# Side-chain changes in a nanobody against a YozE family protein

The starting design was a 117-residue nanobody (VHH) modelled against a YozE family protein from Paraburkholderia. All structures and outcomes here were computed, with no binding measurements involved.

Target sequence: MSVNMVISFQTWIRTQTERDDPVGRLARDVSVDDRAPEGIWKANWLDYLMLRNASLVAMAAFEEAWREYRVLFLDKYR

Starting nanobody: QVQLVESGGGLVQAGGSLRLSCAASGIIFSRSILAWYRQDPGKQRALVARILSSGNTMYDDSVKGRFTISRDNAKNTVHLQMNSLKPEDTAVYYCNADDDPIGEDYWGQGTQVTVSS

Co-folded model of the target and the binder:
């Protein structure tokens, strides 16, 4: 069971706060927001970002971060 | 296997309307994130509109108020109603499906929209 558990995007992105790029900025913003989504669903994150009126730069950073997350943790379950 | 088949493109005069349709098979449609992208020659595909599994929609600023994306989960179709068309809307339009959470982006073959002045 635990070996097959997939960490959530929120858990992963919070490890990225030291990056000196737009993904790092997203990570820092998420780390201080109690409303950030849980789980592995991209749609929930898109809803969250829409509700916060995320900038084009923030949306692009999210898409890049999600691509990295998917490669690191989700691709093996396809 | 996943298939996305676009239809509804064509030639229309400025100010006119078109309705693009995309029929999907081979995915769990109700959970998928669906979108329309456009591609200009020599450029990367750009998001035009997206509709989430929740029903929430996103639009590029250039099409807000003129285009409407919708989904029909019973028929596995996503649509783009394109009103008040302008010559700058001329492009190849692609249907996109993201099989959330574990999956890939899937793409249709594209449909040409040409708006004459």
């Amino acid at each position: 069971m635990s070996v097959n558990m997939v960490i959530s995007f929120q858990t992963w992105i919070r490890t990225q706060t030291e990056r000196d790029d737009p993904v790092g900025r997203l990570a820092r913003d998420v780390s201080v927001d109690d409303r950030a989504p849980e789980g592995i669903w991209k749609a929930n994150w898109l809803d969250y970002l829409m509700l916060r009126n995320a900038s084009l730069v923030a949306m692009a950073a999210f898409e890049e971060a999600w691509r990295e997350y998917r490669v690191l943790f989700l691709d093996k379950y396809r | 296997q996943v298939q996305l088949v676009e239809s509804g493109g064509g030639l229309v005069q400025a100010g006119g309307s078109l309705r693009l349709s995309c029929a999907a098979s081979g995915i769990i449609f109700s959970r998928s994130i669906l979108a329309w992208y456009r591609q200009d020659p020599g450029k990367q595909r750009a998001l035009v509109a997206r509709i989430l599994s929740s029903g929430n929609t996103m639009y590029d600023d250039s099409v807000k108020g003129r285009f409407t994306i919708s989904r029909d989960n019973a028929k596995n179709t996503v649509h783009l109603q394109m009103n008040s068309l302008k010559p700058e809307d001329t492009a190849v339009y692609y249907c996109n499906a993201d099989d959330d959470p574990i999956g890939e982006d899937y793409w249709g073959q594209g449909t040409q929209v040409t708006v004459s002045s």

Numbering is sequential along each chain, not by an antibody scheme. In the nanobody's CDR1, Arg31 lay against target Trp41, and Ile33 against Lys42, Ala43 and Leu46. CDR2 covered the target's helical surface around Leu46, Asp47, Met50 and Met59, with binder Arg50 pairing with Glu63. The acidic CDR3 reached the target's Ile40–Trp41 loop, Tyr77 and the positive charges of Lys42, Arg70 and Arg78.

Every change was made in the nanobody, on the working design (the best so far), which was also the reference for each outcome.

## 1. Positions 98 and 100

With glutamine in place of Asp98 and histidine in place of Asp100, binding probably deteriorated sharply. In CDR3, Asp98 had formed salt bridges with target Lys42 and Arg70, while Asp100 hydrogen-bonded to the backbone of Lys42 and Ala43. No reliable placement emerged, and either lost carboxylate could have been responsible.

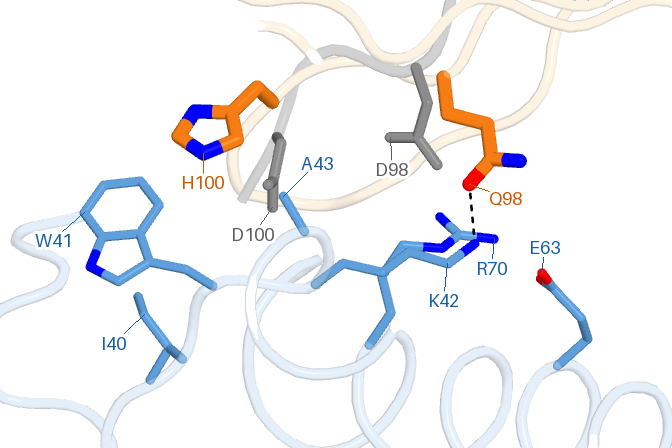
Gln98 and His100 (orange) and the old side chains (gray), with target residues including Lys42, Ala43 and Arg70 (blue). The close-ups each come from a single predicted structure, whose polar contacts are dashed; the text goes by what most predictions agree on, which may be fewer bonds.

## 2. Positions 98 and 99

Predicted engagement by the variant with lysine in place of Asp98 and arginine in place of Asp99 waned greatly. Asp99 had only grazed target Arg70, beside Asp98's salt bridges. Repulsion from Lys42 and Arg70 was a plausible cause, though the binding mode was too uncertain to show it.

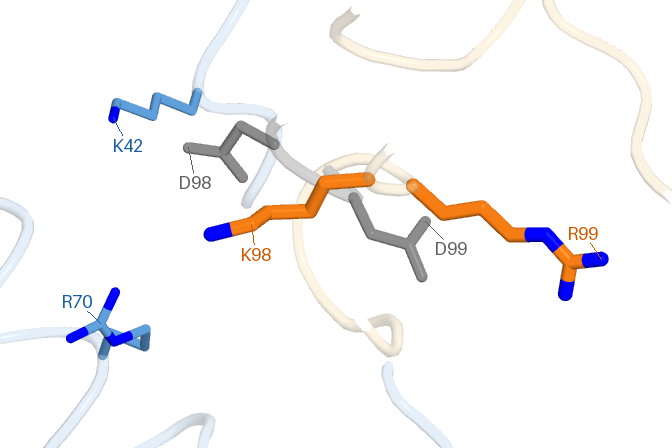
Lys98 and Arg99 with target Lys42 and Arg70.

## 3. Positions 52 and 100

Following proline in place of Leu52 and glycine in place of Asp100, computed affinity fell steeply. Leu52 in CDR2 had rested on target Leu46 and Asp47. Proline restricts a backbone, and glycine has no side chain to accept Asp100's hydrogen bonds, so either might explain the unsettled complex.

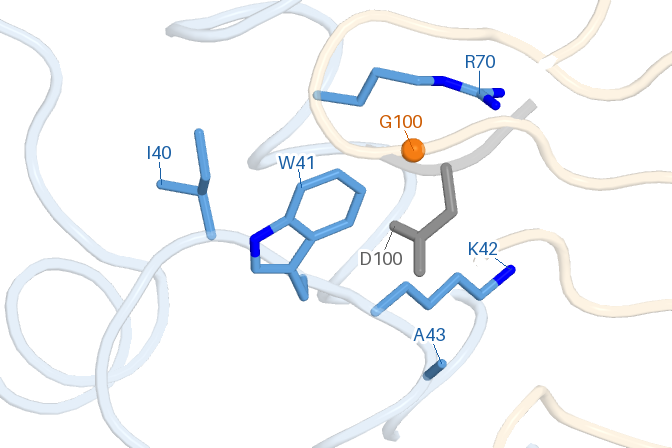
Gly100 with target Trp41, Lys42 and Ala43.

## 4. Position 101

For the variant with valine in place of Pro101, predicted binding deteriorated badly. This CDR3 proline had sat against target Ile40 and Trp41, its backbone hydrogen-bonded to Arg70. Valine is also small and nonpolar, yet gave no dependable arrangement, suggesting that the ring's shape or rigidity mattered.

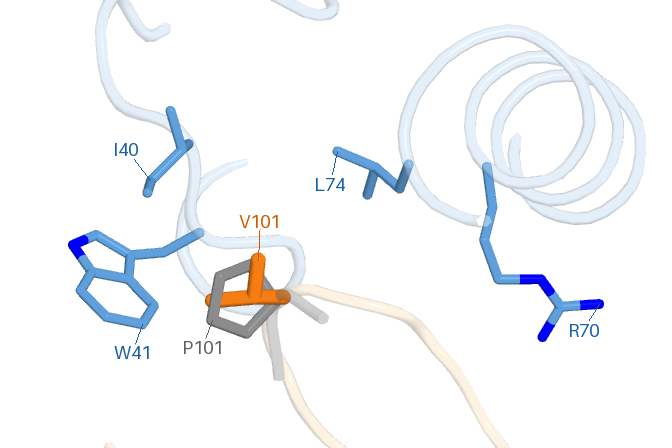
Val101 with target Ile40, Trp41 and Arg70.

## 5. Positions 98 and 101

With glutamine in place of Asp98 and phenylalanine in place of Pro101, modelled engagement was far weaker. The variant gave up both the acid facing target Lys42 and the ring against Trp41, and could not be placed with confidence.

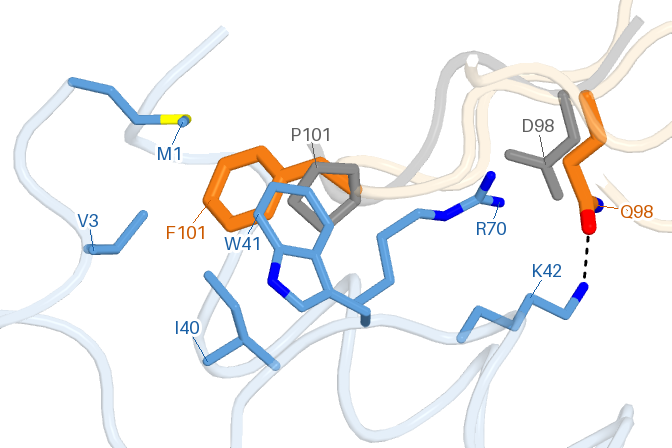
Gln98 and Phe101 with target Trp41, Lys42 and Arg70.

## 6. Position 98

Predicted affinity decreased following valine in place of Asp98. The salt bridges to target Lys42 and Arg70 vanished, leaving a faint contact with Lys42, and binder Met58 lost touch with Met59. As a lone change, this suggested that the negative charge was useful.

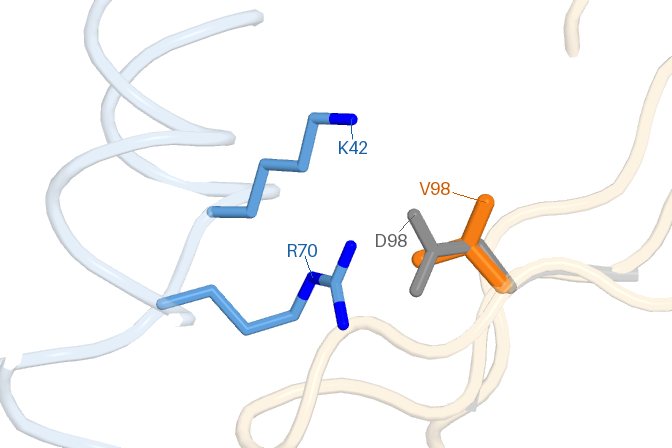
Val98 with target Lys42 and Arg70.

## 7. Position 102

For the variant with phenylalanine in place of Ile102, predicted binding stayed about the same. This CDR3 residue kept target Tyr77 and Arg78, reached Val3 and Leu74, and added a backbone hydrogen bond to Arg78. However, binder Ile33 lost Leu46 and Asp98 lost its bridge to Arg70, perhaps cancelling the gains. The working design kept isoleucine.

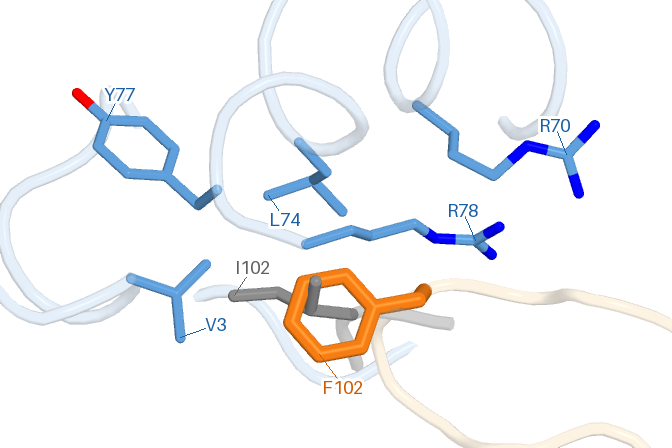
Phe102 with target Val3, Leu74, Tyr77 and Arg78.

## 8. Positions 101 and 102

Computed engagement waned drastically with phenylalanine in place of Pro101 and leucine in place of Ile102. The original pair had spanned target Ile40, Trp41, Tyr77 and Arg78, whereas the variant found no convincing fit. Given the earlier valine result, losing the proline was the likelier cause.

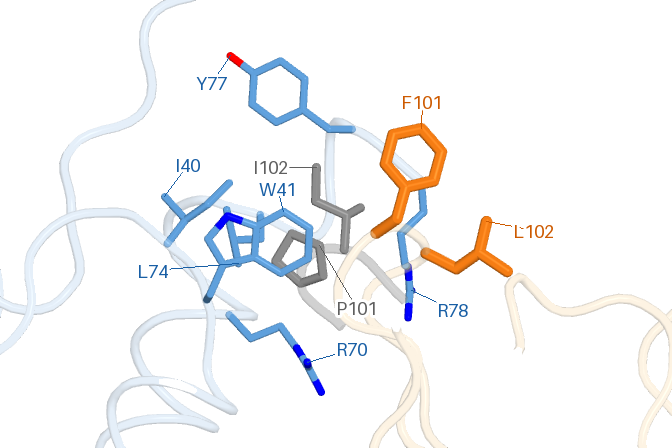
Phe101 and Leu102, overlaid on the earlier pose, with target Trp41, Tyr77 and Arg78.

## 9. Position 52

Following tryptophan in place of Leu52, predicted affinity increased. Leucine had touched target Leu46 and Asp47; tryptophan also covered Ala43 and Met50 and hydrogen-bonded to Asp47. A broad ring with an NH donor plausibly suited this nonpolar patch with its acidic neighbour. Binder Met58 gave up its contact with Met50. Trp52 joined the working design.

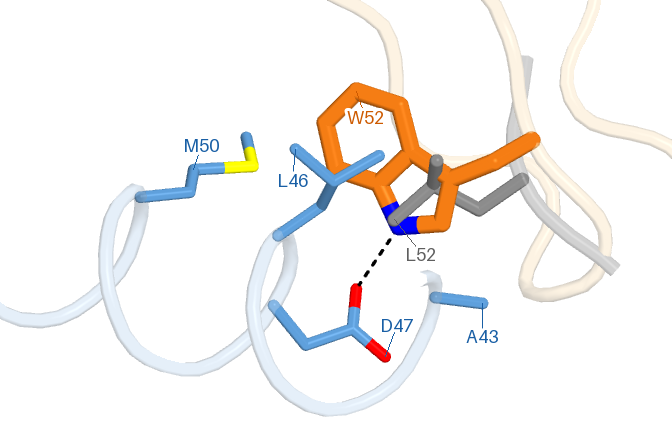
Trp52 with target Ala43, Leu46, Asp47 and Met50.

## 10. Position 98

With arginine in place of Asp98, binding probably deteriorated severely. A positive group replaced the partner of target Lys42 and Arg70, and no trustworthy complex resulted. The drop exceeded valine's, consistent with repulsion or bulk adding to the cost of the lost salt bridges.

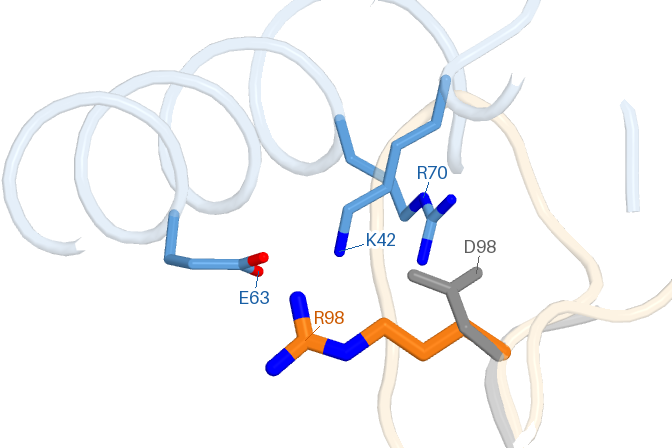
Arg98, overlaid on the earlier pose, with target Lys42, Glu63 and Arg70.

## 11. Positions 98 and 103

Predicted engagement dropped heavily with tyrosine in place of Asp98 and aspartate in place of Gly103. In CDR3, Gly103's backbone had hydrogen-bonded to target Arg70. The binder's position became uncertain. Moving the acid along the loop did not compensate, and a side chain at 103 may itself have crowded the site.

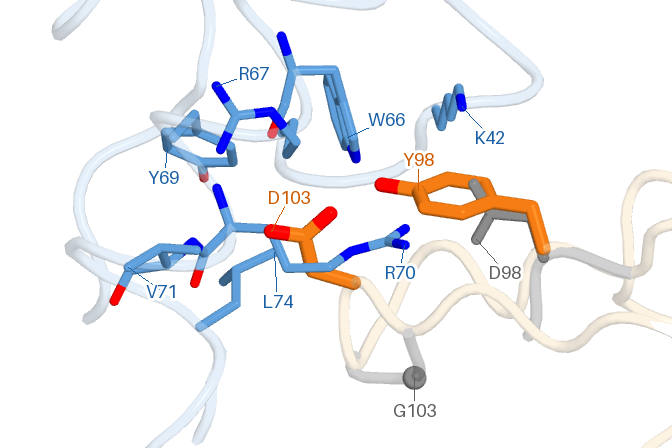
Tyr98 and Asp103, overlaid on the earlier pose, with target Lys42, Trp66 and Arg70.

## 12. Positions 33 and 100

Following aspartate in place of Ile33 and phenylalanine in place of Asp100, expected affinity was far lower. Ile33 had leaned on target Lys42 and Leu46, and Asp100 had accepted backbone hydrogen bonds. With no credible complex, a charge beside Leu46 and a ring unable to make those bonds both remained suspects.

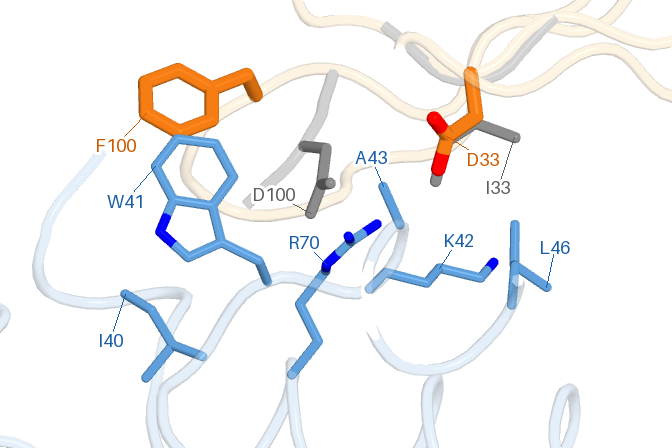
Asp33 and Phe100, overlaid on the earlier pose, with target Lys42, Ala43 and Leu46.

## 13. Positions 56 and 104

For the variant with tyrosine in place of Asn56 and methionine in place of Glu104, predicted binding worsened greatly. Asn56 in CDR2 had hydrogen-bonded to target Asp47 and touched Met50, while Glu104 in CDR3 paired with Arg78. Disturbing either polar contact might have left the placement unresolved.

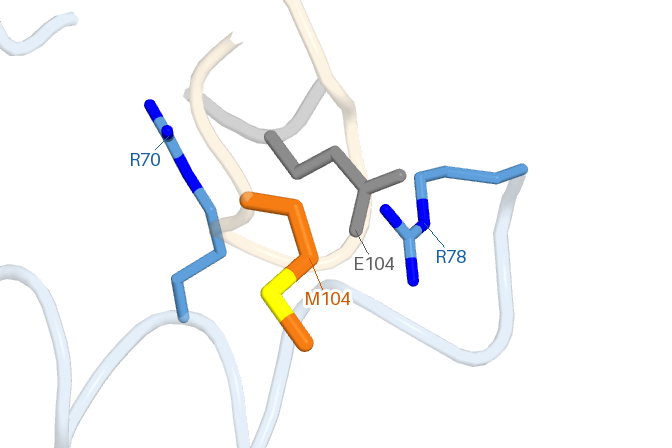
Met104, overlaid on the earlier pose, with target Arg70 and Arg78.

## 14. Positions 98 and 101

Modelled engagement waned sharply with tyrosine in place of Asp98 and phenylalanine in place of Pro101. Aromatic rings replaced the acid at target Lys42 and the proline at Trp41, and no clear binding mode remained. Each position had already proved sensitive on its own.

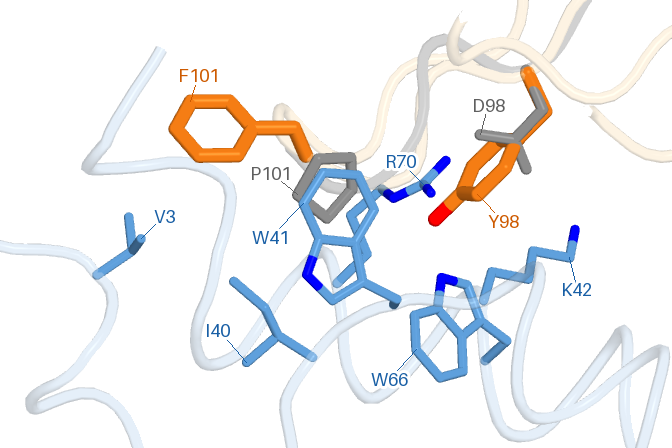
Tyr98 and Phe101, overlaid on the earlier pose, with target Trp41, Lys42 and Arg70.

## 15. Positions 98 and 104

Following glutamate in place of Asp98 and aspartate in place of Glu104, computed affinity rose. Both changes preserved charge while altering reach. Glu98 lay along target Lys42 and kept that salt bridge, but lost the one to Arg70 and approached the like-charged Glu63. Asp104 still paired with Arg78. These contacts did not explain the gain, and neither change was tested alone. Both entered the working design.

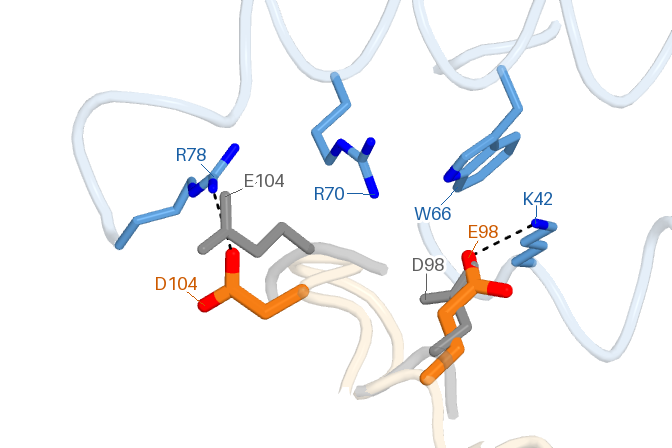
Glu98 and Asp104 with target Lys42, Arg70 and Arg78.

## 16. Positions 101 and 104

With leucine in place of Pro101 and glycine in place of Asp104, binding probably deteriorated a great deal. Leu101 kept target Trp41 but lost Ile40, and Gly104 made no lasting contact where aspartate had bridged to Arg78. Both losses may have contributed.

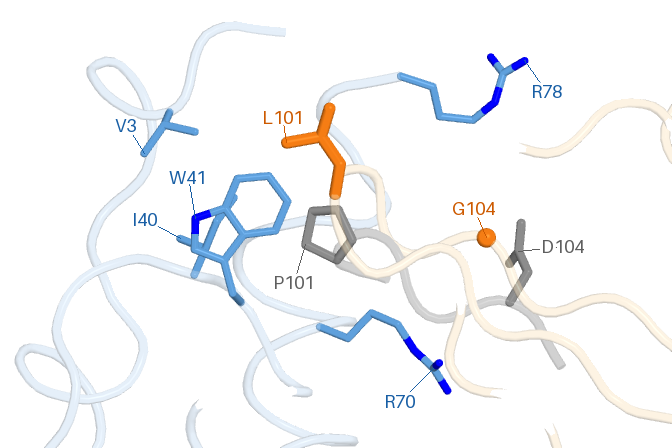
Leu101 and Gly104 with target Ile40, Trp41 and Arg78.

## 17. Positions 98 and 102

Predicted engagement weakened greatly with isoleucine in place of Glu98 and glutamate in place of Ile102. Ile98 touched target Lys42 and Ala43 without a salt bridge, while Glu102 left Tyr77 and Arg78 and merely brushed Trp41. The binder shifted: its Arg31 lost Trp41, Ile33 traded Lys42 for Ala43, and Trp52 left Ala43 for Met59 and a hydrogen bond to Leu46's backbone. The new contacts apparently could not offset the lost charge pair and nonpolar packing.

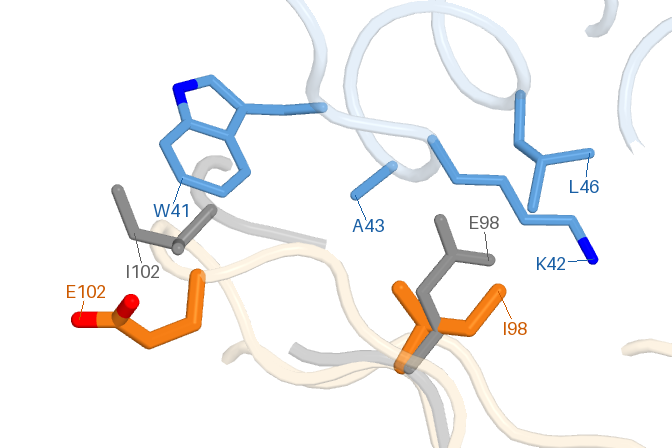
Ile98 and Glu102, with the old binder overlaid on the new pose, and target Trp41, Lys42, Ala43 and Leu46.

## The final design and what the target wants

The best design was variant 15, carrying Trp52, Glu98 and Asp104. It was predicted to bind far better than the start, with moderate confidence in the modelled interface.

Final nanobody: QVQLVESGGGLVQAGGSLRLSCAASGIIFSRSILAWYRQDPGKQRALVARIWSSGNTMYDDSVKGRFTISRDNAKNTVHLQMNSLKPEDTAVYYCNAEDDPIGDDYWGQGTQVTVSS

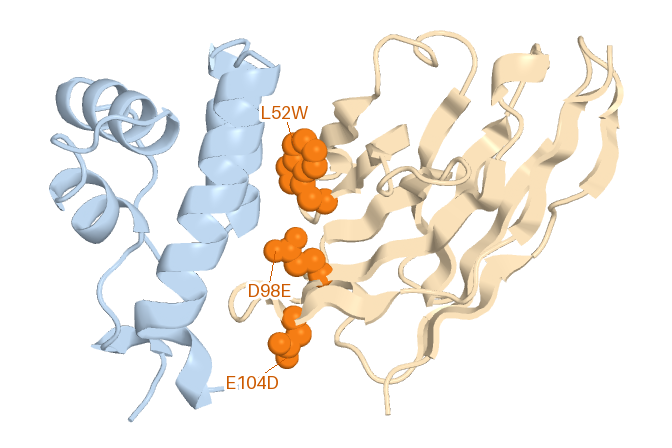
The final complex, with the target pale blue, the binder pale orange and the changed side chains as orange spheres.

The predictions favored tryptophan at binder position 52, covering target Ala43, Leu46 and Met50 while hydrogen-bonding to Asp47. In CDR3 they favored an acid at 98 facing Lys42, proline at 101 against Ile40 and Trp41, and an acid at 104 facing Arg78, although 104 was never changed alone. Position 102, beside Tyr77, accepted isoleucine or phenylalanine about equally.

Binder Ile33, Asn56, Asp100 and Gly103 also seemed worth keeping, on the weaker evidence of paired changes. Arg31, Arg50, Ser54 and Met58 made contacts but went untested. The clearest things to avoid were a neutral or positive side chain at 98 and any of the tested replacements for Pro101.